# Mutating a minibinder against the bacterial UPF0235 protein OP8BY_0833

Target sequence: MAKTILTVRVQPKASKREIVPITATEFRVRLTSAPEKGRANRELLELLSEHLDLPLSRLKIVRGEKSRVKLVEIS

Starting binder, 76 residues: SAAREEKETLEVLERLVEDPEQRRRVHLLKSIAGIFAREFAEVRDPEERRELRENFERFLEENAEFIAKAAAEAAQ

The site on OP8BY_0833 includes a stretch of strand and loop from Glu18 to Arg28, a neighbouring patch around Leu52, and both ends of the chain. The binder meets it with its second and third helices. All structures and effects on binding described here come from computation, not measurement. Each variant is built on the best design so far, called the parent, and compared with it.

## Phenylalanine 36 to tryptophan

Problem: Does a larger aromatic side chain help in the binder's second helix?

Solution: The variant ranks higher and becomes the parent. Phe36 rests against target Pro21, while Trp36 also reaches Thr23, probably because its broader ring covers more of the loop. Nearby, binder Ile35 gains target Phe27 and binder Glu39 gains Val20 and Pro21, although binder Ile32 loses Ala24.

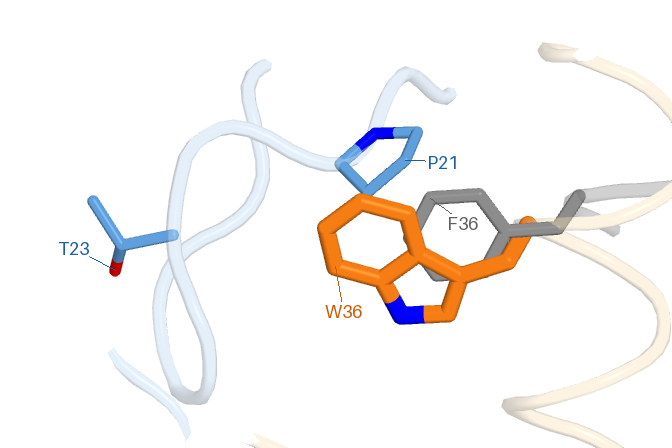
Binder phenylalanine 36 (gray) to tryptophan (orange), with target Pro21 and Thr23 in blue. These views use one predicted model apiece and draw its polar contacts as dashes; a bond that most other predictions lack is treated as absent in the text.

## Glutamate 39 to isoleucine

Problem: What if an acid one turn further along becomes a branched hydrocarbon?

Solution: The result is a poorer predicted binder, so the parent stays. Glu39 touches target Val20 and Pro21, but Ile39 keeps only Val20, and contacts elsewhere are both gained and lost. This position may prefer a long side chain with a polar tip.

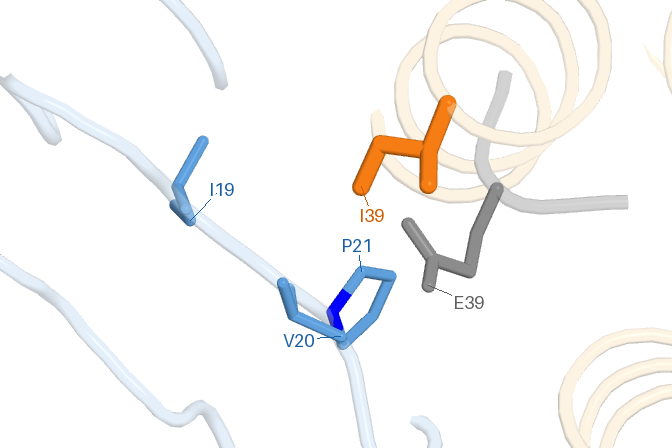
Glutamate 39 to isoleucine, beside target Ile19, Val20 and Pro21.

## Isoleucine 35 to phenylalanine

Problem: How does an aromatic ring fare at this second-helix position?

Solution: It ranks far lower and is dropped. Ile35 nestles among target Pro21, Phe27 and His51, whereas the variant cannot be placed reliably on the target. A rigid ring is plausibly too bulky for that space.

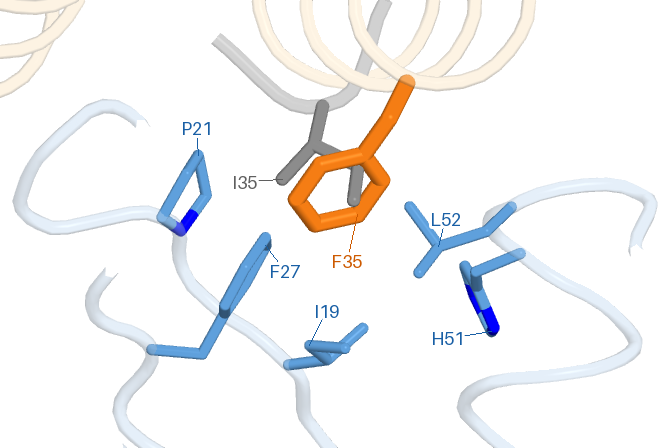
Isoleucine 35 to phenylalanine, among target Ile19, Pro21, Phe27, His51 and Leu52.

## Glutamate 21 to glutamine

Problem: What follows from removing a negative charge early in the second helix?

Solution: The ranking hardly moves, and Glu21 stays. Its hydrogen bonds to the backbone of target Met1 and Ala2 give way to simple contact between Gln21 and Met1. Chain ends are often mobile, so these bonds may be worth little.

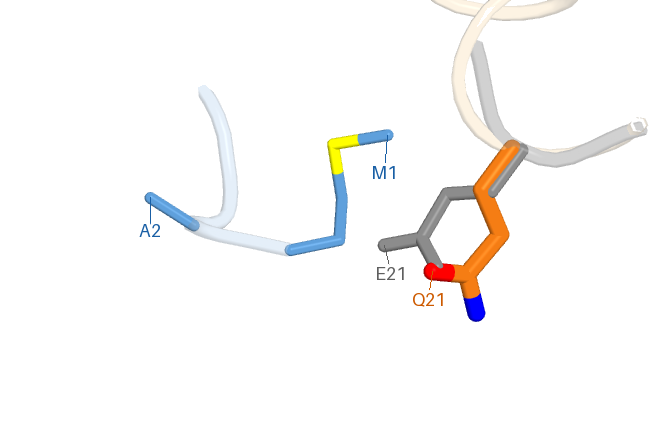
Glutamate 21 to glutamine, near target Met1 and Ala2.

## Arginine 24 to isoleucine

Problem: Can a compact hydrophobic residue replace this long, charged one in the second helix?

Solution: The variant comes out far behind in the prediction and is discarded. Arg24 lies against target Met1 and Arg58, despite sharing the latter's positive charge. Isoleucine removes that apparent repulsion, yet no dependable binding arrangement emerges. Arginine's reach or polarity may outweigh the cost of its charge.

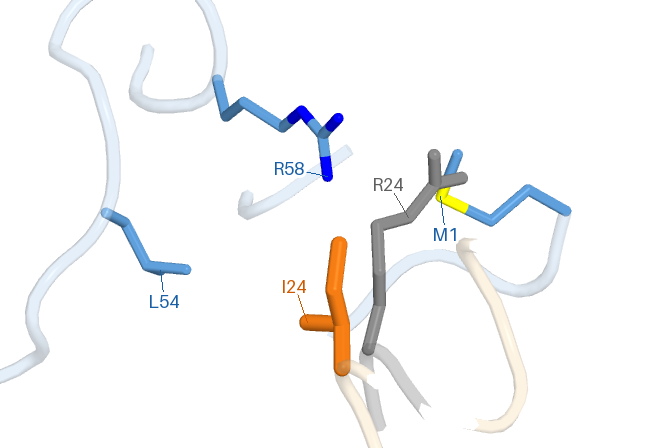
Arginine 24 to isoleucine, overlaid on the parent's pose, with target Met1, Leu54 and Arg58.

## Arginine 24 to tyrosine

Problem: What about a polar aromatic residue at the same position?

Solution: It ranks lower, leaving Arg24 in place. Tyr24 still touches target Arg58 and trades Met1 for Leu54 and Ser75. Taken together, the two replacements suggest that a long, flexible, polar side chain suits this spot.

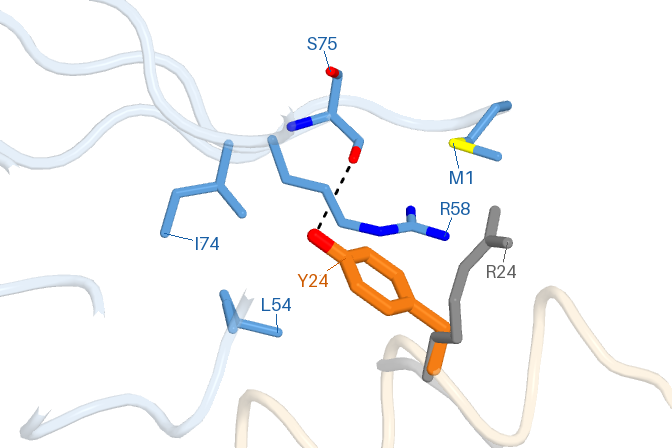
Arginine 24 to tyrosine, with target Met1, Leu54, Arg58 and Ser75.

## Glutamate 39 to glutamine

Problem: What happens when this second-helix acid becomes an amide of similar size?

Solution: The variant is a far better predicted binder and takes over as parent. Gln39 keeps target Val20 but leaves Pro21. Binder His27 gains a hydrogen bond to the backbone of target Leu52, while binder Ile35 loses Phe27. These shifts hardly explain so large a gain. One possibility is that glutamine relieves repulsion from target Glu18 while retaining the polarity that isoleucine lacks.

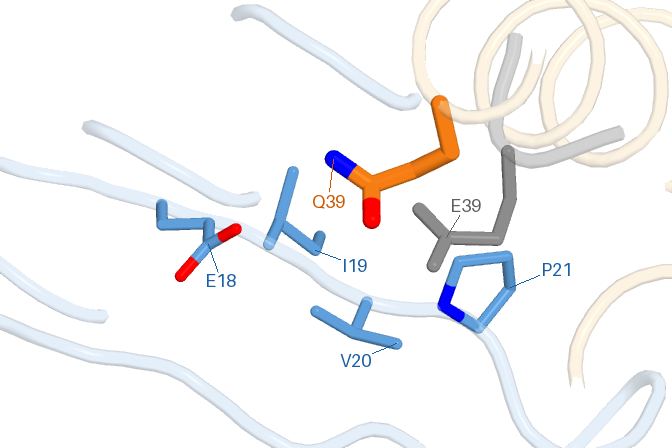
Glutamate 39 to glutamine, alongside target Glu18, Ile19, Val20 and Pro21.

## Glutamate 11 to arginine

Problem: Does reversing a charge in the binder's first helix matter?

Solution: It does: the variant ranks far lower, and Glu11 is kept. Neither residue touches the target consistently. Elsewhere, binder His27 loses its hydrogen bond to target Leu52, and target Thr23 meets binder Glu62 in place of Trp36. The cause is unclear, though altered charge interactions within the binder could shift its helices.

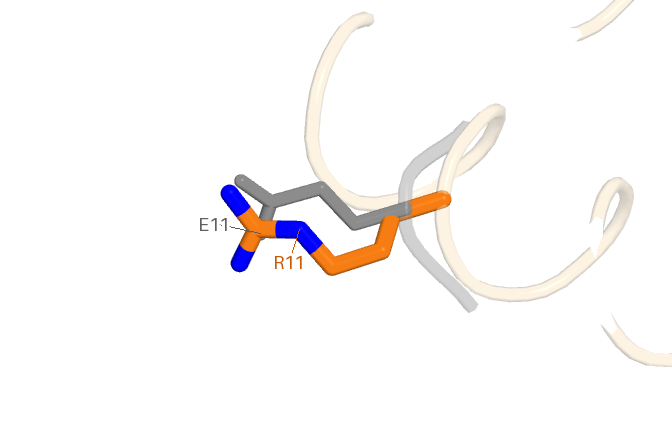
Glutamate 11 to arginine, with no target residue near enough to show.

## Isoleucine 32 to leucine

Problem: What is the effect of moving a side-chain branch in the middle of the second helix?

Solution: Leucine comes out behind in the prediction and is not adopted. It retains isoleucine's contacts with target Ala24 and Phe27 and adds Leu52, so touching more residues is no guarantee of improvement. Bulk further from the backbone may crowd this patch.

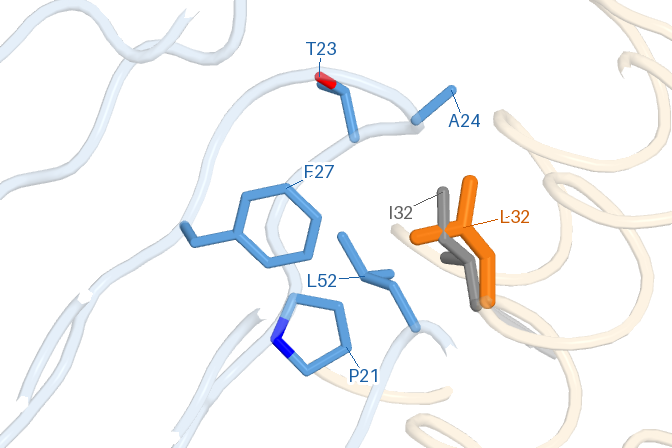
Isoleucine 32 to leucine, facing target Ala24, Phe27 and Leu52.

## Asparagine 55 to phenylalanine

Problem: How does the design respond when a small polar residue in the third helix becomes aromatic?

Solution: It becomes a much poorer predicted binder, so Asn55 remains. Asparagine only grazes target Ile22, whereas Phe55 spreads across Pro21, Ile22 and Thr23. Binder Trp36 loses Pro21 and Ile22, suggesting that the two rings compete for one surface. Binder Ile32 picks up Pro21, and binder Leu28 loses target Ile74.

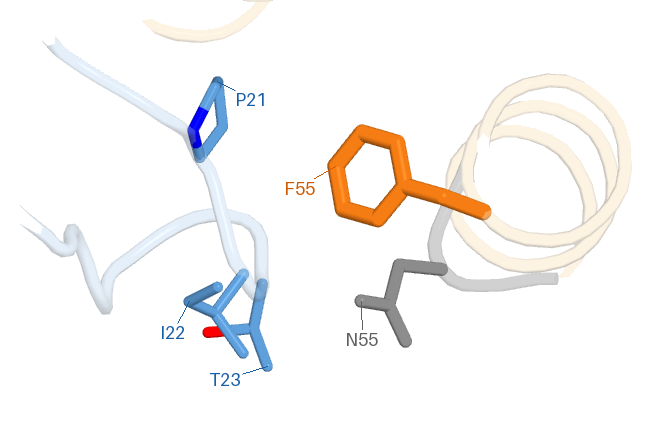
Asparagine 55 to phenylalanine, beside target Pro21, Ile22 and Thr23.

## Tryptophan 36 to phenylalanine

Problem: With Gln39 now in the binder, what does restoring the original ring do?

Solution: The reversal ranks lower, and Trp36 is retained. Tryptophan spans target Pro21, Ile22 and Thr23, but phenylalanine reaches only Pro21. The same preference in two backgrounds supports the idea that covering this loop matters.

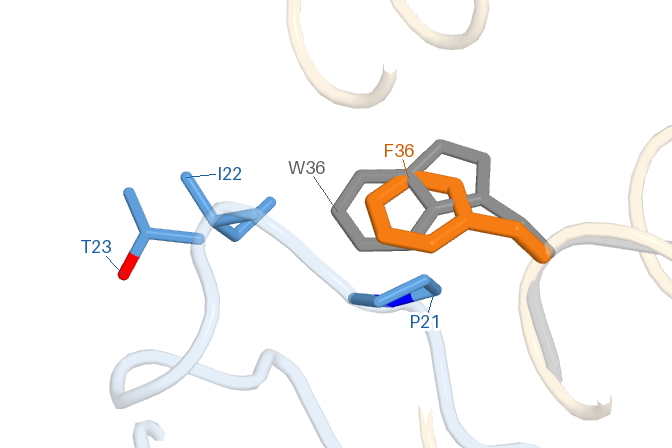
Tryptophan 36 to phenylalanine, with target Pro21, Ile22 and Thr23.

## Isoleucine 32 to valine

Problem: What if this second-helix residue keeps its branch point but loses a carbon?

Solution: Valine comes out ahead in the prediction, giving a new parent. It touches target Ala24 and Phe27 just as isoleucine does, while binder Glu21 and Leu28 lose target Met1 and Ile74, respectively. No new contact accounts for the gain. Given the leucine result, a compact side chain may simply seat more comfortably.

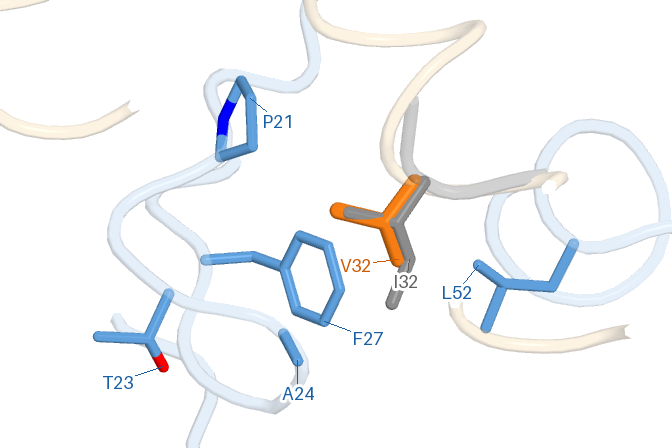
Isoleucine 32 to valine, facing target Ala24, Phe27 and Leu52.

## Phenylalanine 59 to lysine

Problem: Does a flexible, charged side chain suit this aromatic position in the third helix?

Solution: The variant ranks far lower and is set aside. Phe59 covers target Ala24, but with Lys59 the prediction settles on no convincing complex. Lysine probably brings charge into a nonpolar contact and may also disturb packing between the binder's helices.

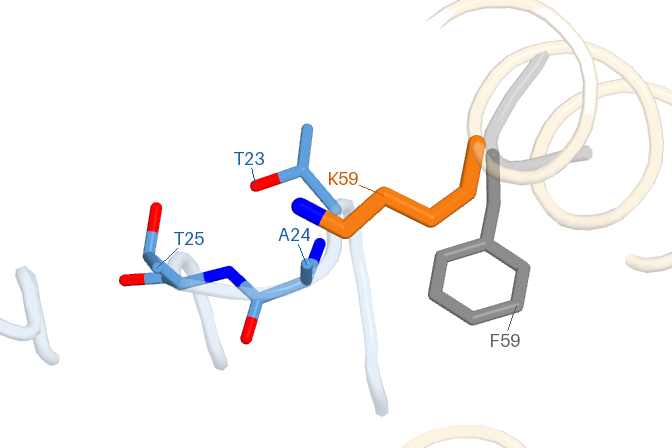
Phenylalanine 59 to lysine, overlaid on the parent's pose, with target Thr23, Ala24 and Thr25.

## Glutamate 21 to arginine

Problem: What does a full charge reversal do early in the second helix?

Solution: Variant and parent rank about level, and the parent stays. Either residue touches target Ala2. A salt bridge between binder Glu51 and target Arg28 disappears without evident cost. As with glutamine, position 21 appears indifferent to charge.

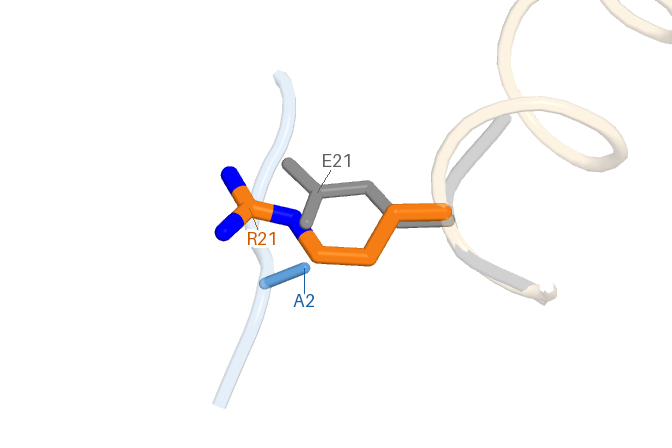
Glutamate 21 to arginine, next to target Ala2.

## Lysine 30 to proline

Problem: How does proline fare midway along the second helix?

Solution: It falls far behind in the prediction, so Lys30 is kept. Lysine merely brushes target Asp53, yet the variant has no trustworthy placement on the target. The likely cause is the backbone: proline lacks the amide hydrogen needed for helical hydrogen bonding and could kink the helix that carries most of the interface.

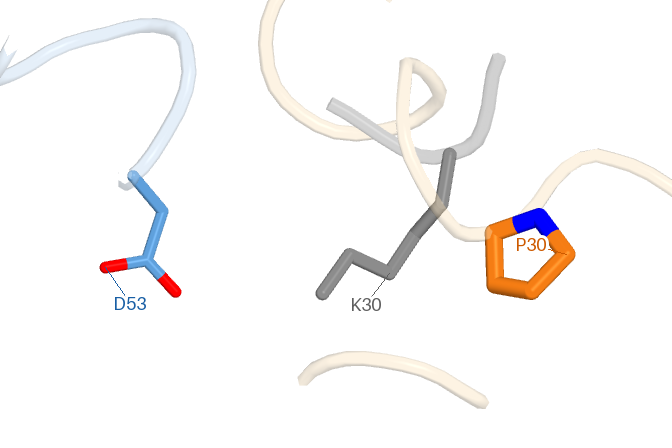
Lysine 30 to proline, overlaid on the parent's pose, near target Asp53.

## Glutamine 39 to lysine

Problem: Does a positive charge differ from a neutral amide at this second-helix position?

Solution: The prediction is essentially a tie, and Gln39 remains. Glutamine's contact with target Val20 is exchanged for a salt bridge from Lys39 to target Glu18. This fits a position that prefers a long polar residue without negative charge, whether or not it forms a bridge.

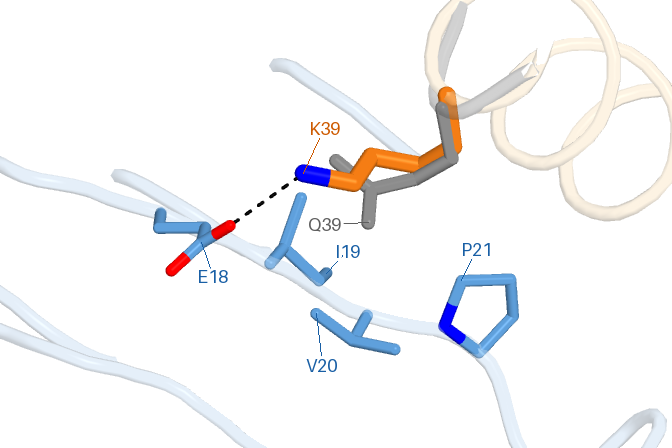
Glutamine 39 to lysine, alongside target Glu18, Ile19, Val20 and Pro21.

## Glutamate 51 to proline

Problem: What happens when proline replaces an acid in the early part of the third helix?

Solution: The variant ranks about the same and is not carried forward. Glu51 forms a salt bridge with target Arg28, while Pro51 makes no lasting contact. The bridge seems dispensable, and proline may be less disruptive here than in the middle of the main binding helix.

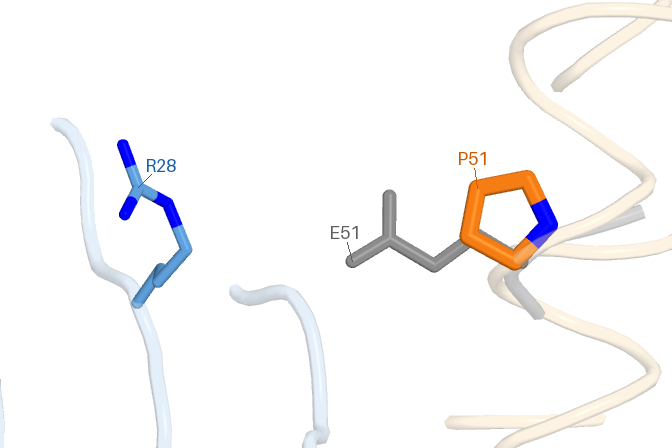
Glutamate 51 to proline, with target Arg28.

## Alanine 74 to leucine

Problem: Does added hydrophobic bulk near the binder's C-terminus change anything?

Solution: Predicted binding is about unchanged, and the parent stands. Neither alanine nor leucine at this third-helix position engages the target persistently, which probably explains the indifference.

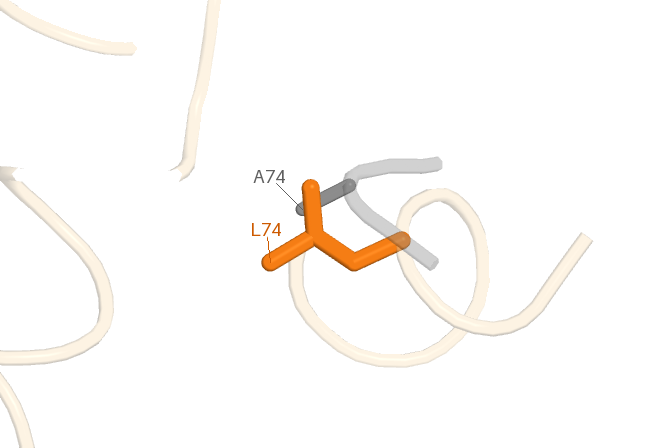
Alanine 74 to leucine, with no target residue close enough to appear.

## The resulting design

The best design overall combines phenylalanine 36 to tryptophan, glutamate 39 to glutamine and isoleucine 32 to valine. It ranks far higher than the starting binder, and its interface is predicted with confidence.

Final sequence: SAAREEKETLEVLERLVEDPEQRRRVHLLKSVAGIWARQFAEVRDPEERRELRENFERFLEENAEFIAKAAAEAAQ

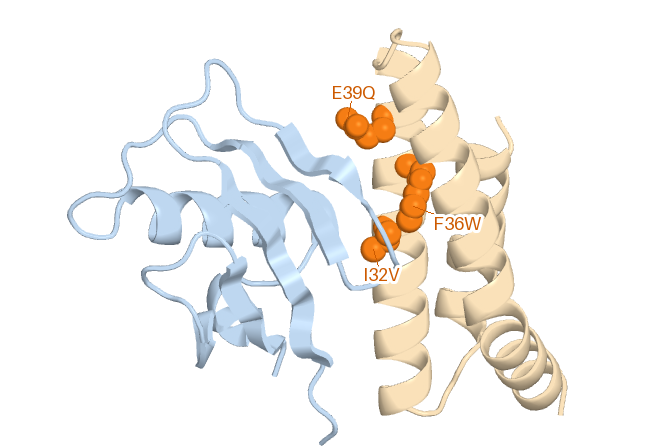
The whole final complex, with the target pale blue, the binder pale orange and the mutated side chains as orange spheres.

## What this target wants from a binder

The predictions favor an unbroken second helix with carefully sized hydrophobic residues. Compact Val32 meets target Ala24 and Phe27, aliphatic Ile35 fits against Ile19, Pro21 and His51, and broad Trp36 covers Pro21 to Thr23. From the third helix, aromatic Phe59 adds cover over target Ala24. Binder His27, Leu28 and Ser31 engage the target's Leu52 region through packing and hydrogen bonds to its backbone, although no variant tests them directly.

Among the binder's polar positions, the predictions favor glutamine or lysine at 39 and arginine at 24, despite the nearby target Arg58. Binder positions 21, 51 and 74 tolerate the replacements tried.

They disfavor leucine at binder position 32, a phenyl ring at 35 or 55, an acid or a branched hydrocarbon at 39, lysine at 59 and proline at 30. Charge reversal at 11 is also best avoided, even though that residue lies outside the modelled interface.